The target is a STAS domain-containing protein.

Target sequence: MSDLTVELETLDDVVVFICNGRVDSNTAKTLQSTVIGRIQEGADHVVMDLANTNYISSAGLRVILMAGKQIKSAGGRFVLCGMQPSVRDVFEVTGFLRLFEICHSREEAVSAAQ

Starting minibinder sequence: MSEEERKKYIYDMALDALKEVVKEYEEEYGDDEFVKEFKELYEKAKKGNKEAVIEFLELFLNN

Predicted starting complex, target first:
């Protein structure tokens, strides 16, 4: 059984989503409701920290796309960070590396998102 | 699994994501010309056109 928890931290005007576990077809709804919900409530400077995420499905990729679109429409900043090799490979093959701002660490990402 | 098989699996994951975007746009907008553009890019992507995947994603993110 796969689990995902999404912790939220706010640092000044930057909302950080800390993703712990796998983003698969069963858990992508948790990611979507948490992340998209907070963006719809007004978060527009956002970091998604994937340091503790070792797998992402097509449903998870779709959530990241939705987040990117909504934040871009709001004129904000959306930064990803901490990608493990397995997740980074997915982003490389799918072309996501070219489309999103990506940092190595949460600290860099928060700075970039400010 | 070979590196080629893994890359194809990941590419198929991308295709699934694109397919779901098209499905949602069809539900919301019907057969609007806007939706047809996404459908055409998806069909090219299914045939292995990696540039069509990027073009699809850029179109989605900018609209």
């Amino acid at each position: 059984m796969s689990d995902l928890t999404v912790e939220l931290e706010t640092l000044d005007d930057v909302v950080v989503f800390i993703c712990n576990g796998r983003v698969d077809s069963n858990t992508a709804k948790t990611l979507q409701s948490t992340v998209i919900g907070r963006i719809q409530e007004g978060a527009d400077h956002v970091v998604m920290d994937l340091a503790n995420t070792n797998y992402i499905s097509s449903a998870g990729l779709r959530v990241i796309l939705m987040a990117g679109k909504q934040i871009k429409s709001a004129g904000g900043r959306f930064v990803l960070c901490g990608m493990q090799p397995s997740v980074r490979d997915v982003f490389e093959v799918t072309g996501f590396l070219r489309l999103f701002e990506i940092c190595h660490s949460r600290e860099e990402a928060v700075s970039a998102a400010q | 699994m070979s590196e080629e098989e893994r890359k194809k699996y990941i590419y198929d994951m991308a295709l699934d994501a694109l397919k779901e975007v098209v499905k949602e746009y069809e539900e919301e907008y019907g057969d609007d010309e806007f939706v047809k553009e996404f459908k055409e890019l998806y069909e090219k992507a299914k045939k292995g056109n990696k540039e069509a995947v990027i073009e699809f994603l850029e179109l989605f993110l900018n609209n």

All structures and effects on binding described here come from a computer model, and none has been measured.

What does I10S do in the binder's first helix, where Ile10 rests against the target's Val90 and Val93? Predicted affinity falls, and the starting design remains the incumbent, the best design so far. Ser10 still lies against both valines, so the partners are unchanged. The likely difference is in the quality of the contact: a small, polar serine covers hydrophobic side chains less well than a branched isoleucine.

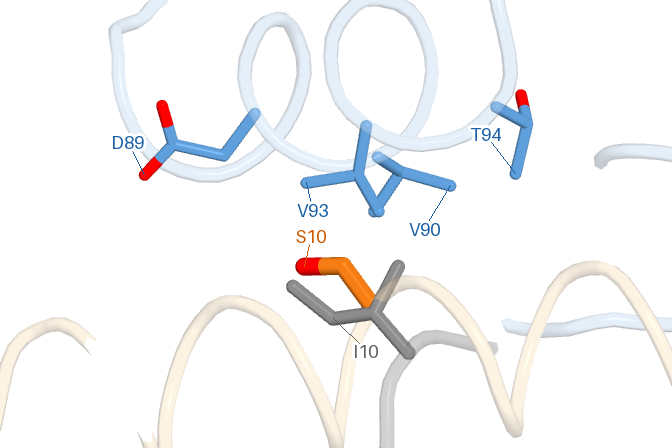
The I10S swap beside the target's Asp89, Val90, Val93 and Thr94, with the old side chain in gray, the new one in orange and target residues in blue. The close-ups each come from a single predicted structure, whose polar contacts are dashed; some don't hold up in repeat predictions, and the text doesn't count them.

How does Y9E fare, replacing a first-helix tyrosine that forms a hydrogen bond with the target's Tyr55? Predicted affinity is about the same, and the swap is not kept. Glu9 finds no lasting partner on the target, and the binder's Leu61 loses its contact with the target's Leu65. The hydrogen bond to Tyr55, which sits in a loop, appears to contribute little.

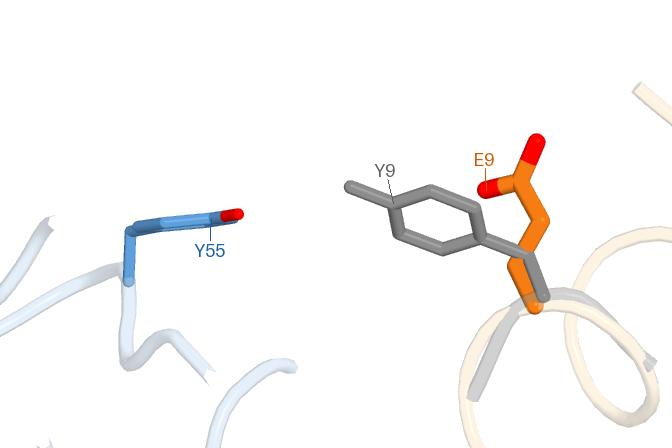
The Y9E swap, shown with the target's Tyr55.

What happens with E24Y, given that Glu24 in the binder's first helix makes a salt bridge with the target's Arg62? The swap is predicted to destabilize the complex, so the incumbent stays. Tyr24 has no consistent contact with the target, and the binder's Leu61 again parts from the target's Leu65. The lost salt bridge need not be the cause: a bulky, rigid ring may simply suit this position poorly.

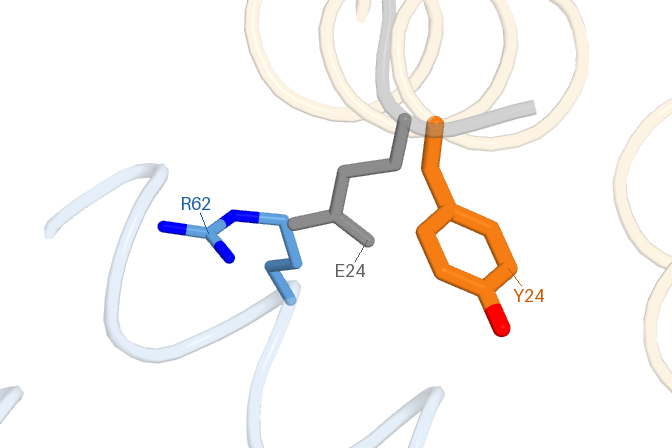
The E24Y swap, shown with the target's Arg62.

What comes of V21I, at a first-helix valine that only grazes the target's Arg62? Predicted affinity rises, and this mutant becomes the incumbent. Ile21 now sits firmly against Arg62, although the contact between the binder's Leu61 and the target's Leu65 is lost. Arginine has a hydrocarbon stem beneath its charged tip, and the extra carbon of isoleucine probably gives it the reach to pack along that side chain.

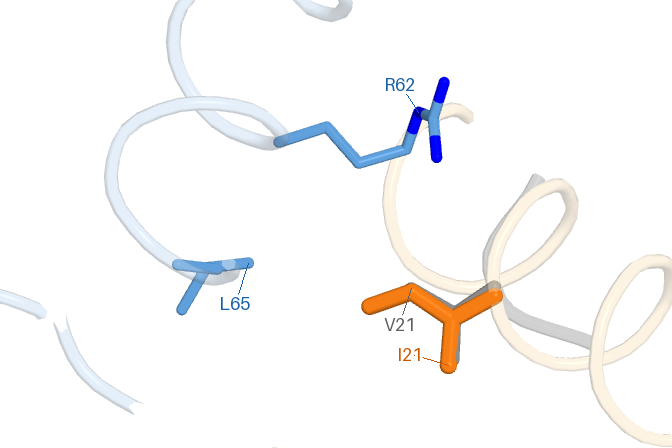
The V21I swap beside the target's Arg62 and Leu65.

With Ile21 in place, how does the complex respond to E24M, which replaces the binder glutamate paired with the target's Arg62? Predicted affinity hardly moves, and Glu24 is retained. Met24 makes no regular contact with the target, while a salt bridge appears elsewhere between the binder's Glu51 and the target's Arg98. The bridge to Arg62 thus seems dispensable here. Flexible methionine may be easier to accommodate than tyrosine, though the two were tried on different incumbents.

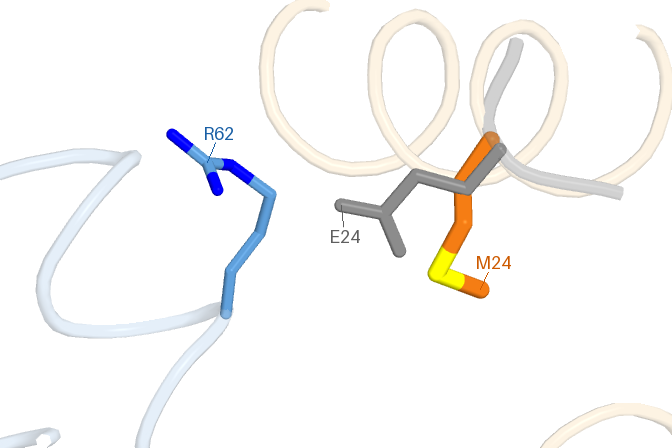
The E24M swap, shown with the target's Arg62.

What is the effect of M13A, where Met13 of the binder's first helix lies against the target's Ser57 and Ser58 and makes a backbone hydrogen bond to Ser58? Predicted affinity is far lower, and the mutant is dropped. Ala13 keeps only a glancing contact with Ser58. Alanine generally suits a helix, so the likelier problem is that its methyl group cannot fill the space methionine occupies at the interface.

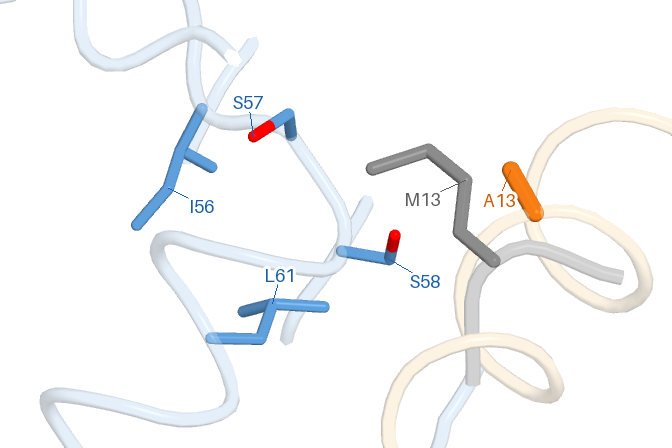
The M13A swap beside the target's Ile56, Ser57, Ser58 and Leu61.

How does the charge reversal K7E play out, at a first-helix lysine that just brushes the target's Val93? There is no clear change in predicted affinity, and the incumbent stands. Glu7 brushes Val93 just as lightly, and the binder's Leu61 regains contact with the target's Leu65. Position 7 appears to lie at the rim of the interface, where the sign of its charge matters little.

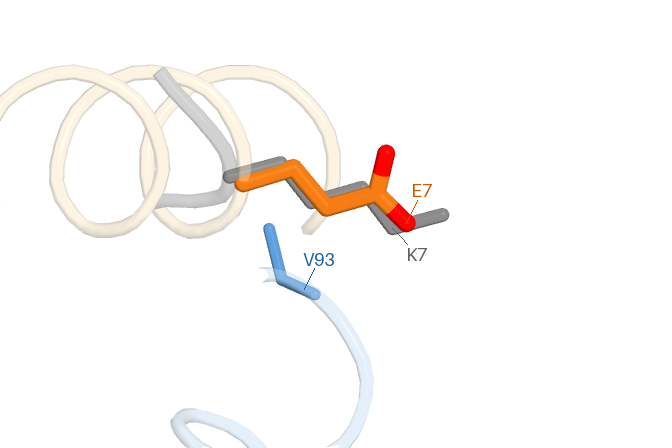
The K7E swap, shown with the target's Val93.

What about N62D, at the end of the binder's third helix, where Asn62 forms a hydrogen bond with the target's Lys72? Predicted affinity stays roughly level, so Asn62 remains. Asp62 turns the interaction into a salt bridge, while the binder's Phe60 loses its backbone hydrogen bond to the target's Lys69. A charge pair near the end of the chain is probably exposed to water, which could leave it worth no more than the bond it replaces.

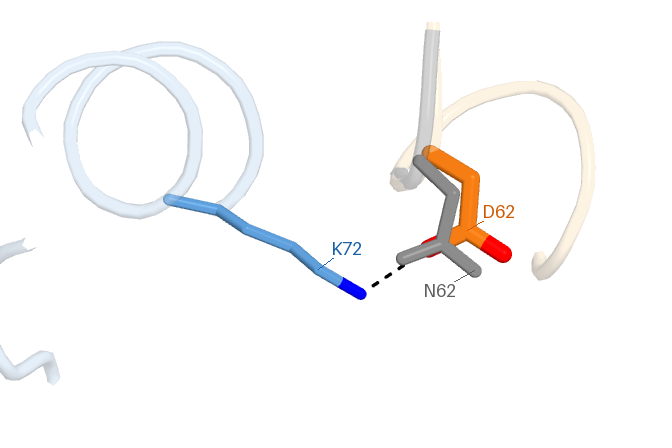
The N62D swap, shown with the target's Lys72.

What does F60Q do in the binder's third helix, where Phe60 presses against the target's Leu65, Met66 and Lys69 and has a backbone hydrogen bond to Lys69? It is predicted to destabilize the complex greatly and is not carried forward. Gln60 only skims Leu65 and Lys69, and the binder's Asn63 loses its own backbone hydrogen bond to Lys69. The binder's Glu51 and Leu61 gain contacts with the target's Arg98 and Leu65, respectively. Glutamine presumably gives up the ring's packing without supplying a strong interaction of its own.

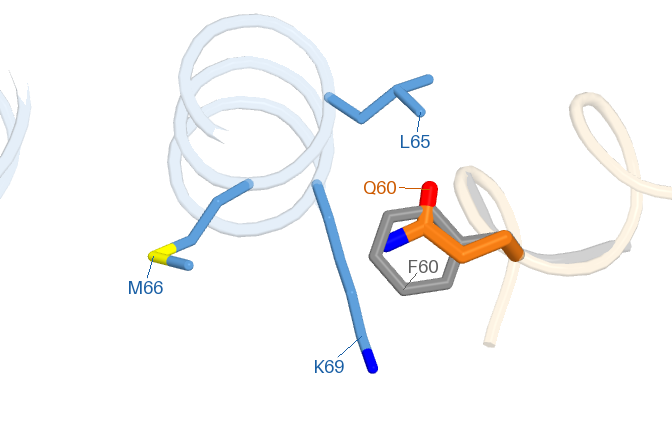
The F60Q swap beside the target's Leu65, Met66 and Lys69.

How does L57F fare, at a third-helix leucine nestled among the target's Leu65, Phe96 and Leu99? Predicted affinity is higher, and the incumbent now carries V21I/L57F. Phe57 meets the same target residues, and the binder's Leu61 returns to Leu65, though the backbone hydrogen bonds from the binder's Phe60 and Asn63 to the target's Lys69 disappear. The larger ring probably fills this hydrophobic patch more fully and may benefit from having the aromatic Phe96 as a neighbor.

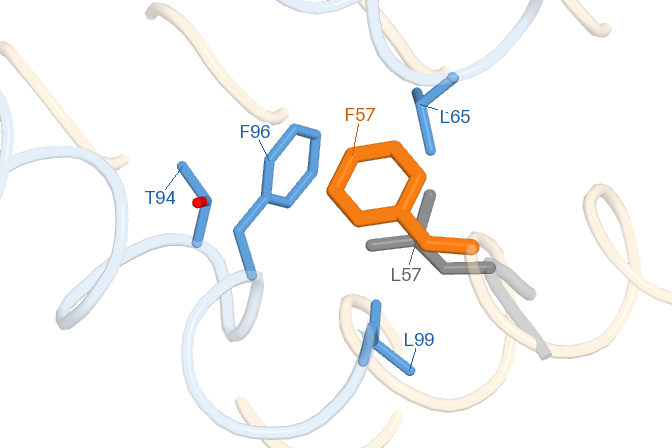
The L57F swap beside the target's Leu65, Thr94, Phe96 and Leu99.

What follows from F60D, which puts a negative charge where the binder's Phe60 lies across the target's Leu65, Met66 and Lys69? Predicted affinity is essentially unchanged, and Phe60 stays. Asp60 forms a salt bridge with Lys69. Elsewhere, the binder's Tyr11 and Val53 gain contacts with the target's Val93 and Thr94, respectively, while its Phe57 loses the target's Leu99 and its Leu61 loses Lys69. The charge pair may repay the lost packing in a way neutral glutamine cannot, although the presence of Phe57 could also make this ring easier to spare.

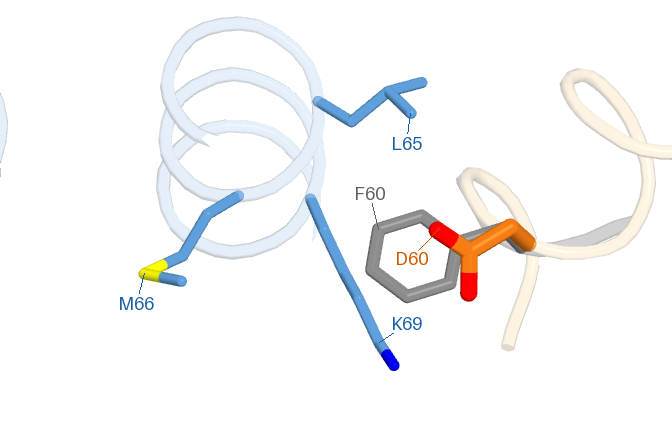
The F60D swap beside the target's Leu65, Met66 and Lys69.

And what of F60Y, which adds a hydroxyl to that same ring against the target's Leu65, Met66 and Lys69? The swap is predicted to stabilize the complex, making V21I/L57F/F60Y the incumbent. Tyr60 stays against Leu65 and Lys69 but leaves Met66, and the binder's Tyr11 settles against the target's Val93. Tyrosine plausibly preserves aromatic packing while offering a more polar edge near the lysine. No new hydrogen bond appears, however, so the contacts do not fully explain the gain.

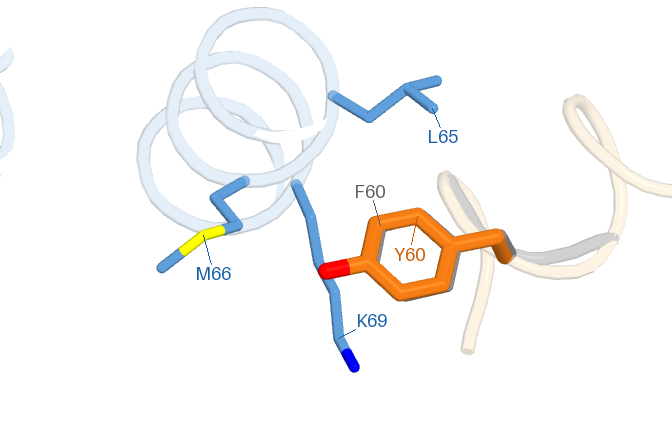
The F60Y swap beside the target's Leu65, Met66 and Lys69.

What happens with R6Y, where Arg6 of the binder's first helix makes a salt bridge with the target's Asp89 and a hydrogen bond to the target backbone at Ser86? Predicted affinity falls sharply, and Arg6 is kept. Tyr6 lies against Asp89 and hydrogen-bonds to it, but the charge pairing and the Ser86 bond are gone. The binder's Met13 and Asp16 also lose hydrogen bonds to the target's Ser58, and Met13 trades the target's Leu61 for Val90. Farther away, the binder's Asn63 recovers its backbone bond to the target's Lys69. Arginine's charge and reach probably help hold the first helix in position.

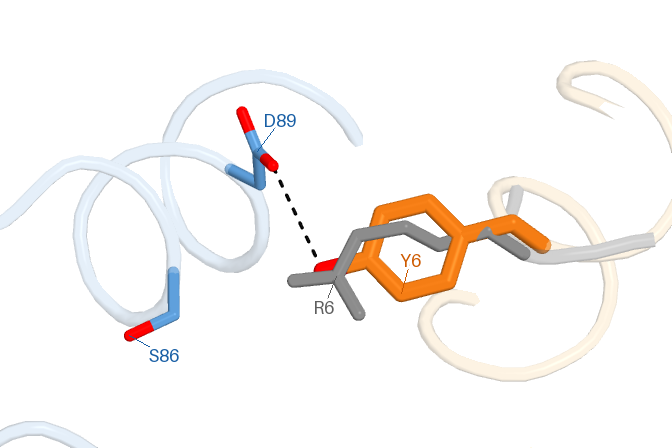
The R6Y swap beside the target's Ser86 and Asp89.

How does K50R turn out, at a third-helix lysine with no persistent contact to the target? Predicted affinity holds about steady, and the incumbent is unchanged. Arg50 reaches just far enough to graze the target's Val93. The charge is conserved and the new contact is marginal, which likely explains why so little changes.

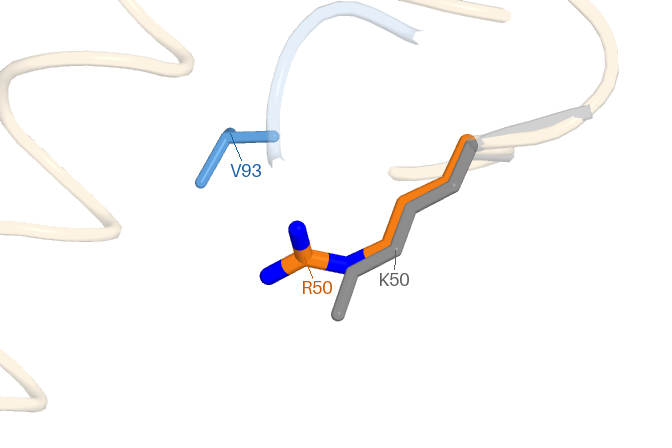
The K50R swap, shown with the target's Val93.

What is the effect of I54E, where Ile54 of the binder's third helix sits against the target's Gly95, Arg98 and Leu99? The mutant roughly matches the incumbent in predicted affinity and is not adopted. Glu54 keeps those neighbors and forms a salt bridge with Arg98, while the binder's Glu51 loses its bridge to that arginine. The binder's Val53 and Phe57 gain contact with the target's Thr94, and Phe57 leaves Leu99. One salt bridge seems simply to replace another.

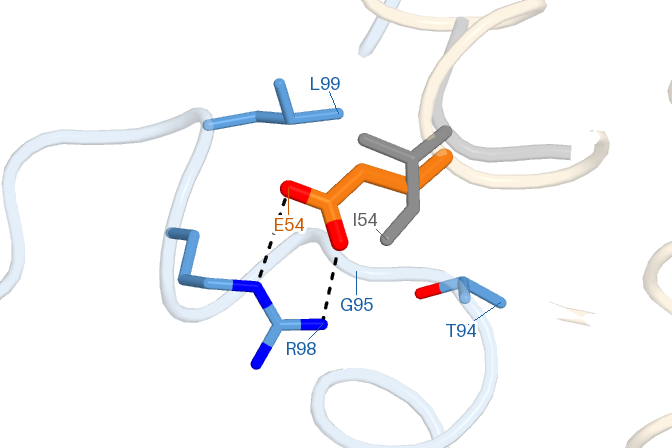
The I54E swap beside the target's Thr94, Gly95, Arg98 and Leu99.

What does M13S do, now that the binder's Met13 contacts the target's Ser57, Ser58 and Leu61, with a backbone hydrogen bond to Ser58? Predicted affinity is much lower, so Met13 stays. Ser13 makes only faint contact with the target serines. The binder's Tyr9 also loses its hydrogen bond to the target's Tyr55, and the binder's Asp16 loses both its bond and its packing with Ser58. As with alanine, a short side chain probably leaves a gap, and a hydroxyl does not appear to make up for it.

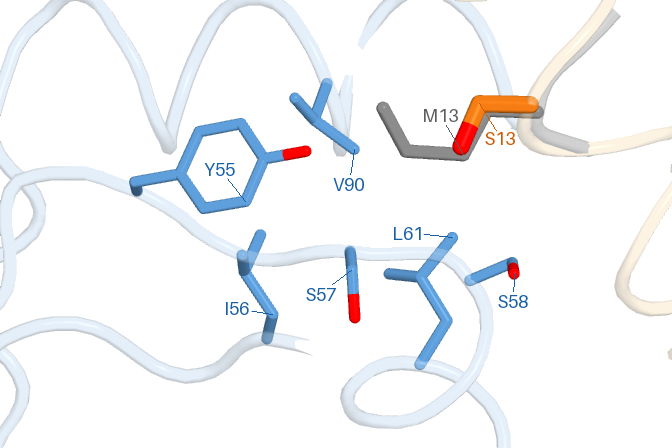
The M13S swap beside the target's Tyr55, Ile56, Ser57, Ser58, Leu61 and Val90.

The best design overall is V21I/L57F/F60Y, whose predicted affinity is far higher than that of the starting design and whose interface is modelled with confidence.

Final sequence: MSEEERKKYIYDMALDALKEIVKEYEEEYGDDEFVKEFKELYEKAKKGNKEAVIEFFELYLNN

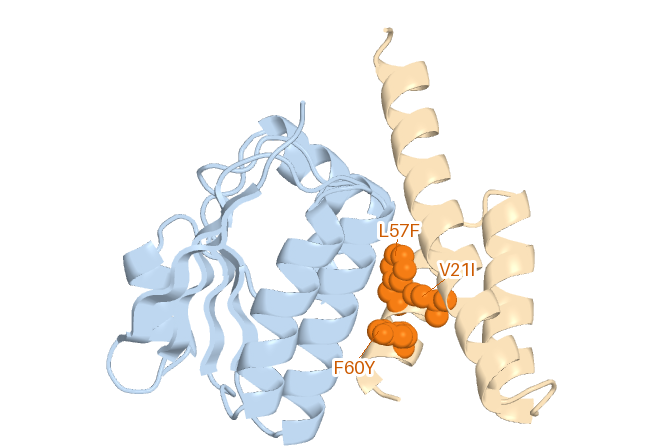
The whole final complex, with the target in pale blue, the binder in pale orange and the side chains that differ from the start as orange spheres.

Against this target, the predictions favor a binder that engages through its first and third helices. On the first helix, they favor arginine at position 6, paired with the target's Asp89, and a hydrophobic residue such as isoleucine at 10, over the target's Val90 and Val93. They also favor the long side chain of methionine at 13, reaching the target's Ser57, Ser58 and Leu61, and isoleucine over valine at 21, against the target's Arg62.

On the third helix, the predictions favor aromatic rings: phenylalanine at 57 among the target's Leu65, Phe96 and Leu99, and tyrosine at 60 across the target's Leu65 and Lys69. Aspartate at 60, paired with that lysine, does about as well as phenylalanine.

The swaps to avoid, with the largest predicted losses, are small residues at binder position 13, tyrosine at 6 and glutamine at 60. Serine at 10 and tyrosine at 24 are also unfavorable. Positions 7, 9, 50, 54 and 62 tolerate the swaps tried, as 24 tolerates methionine. Introducing a salt bridge at 54, 60 or 62 brings no clear rise in predicted affinity, whereas every gain comes from modestly enlarging a hydrophobic side chain that already faces the target.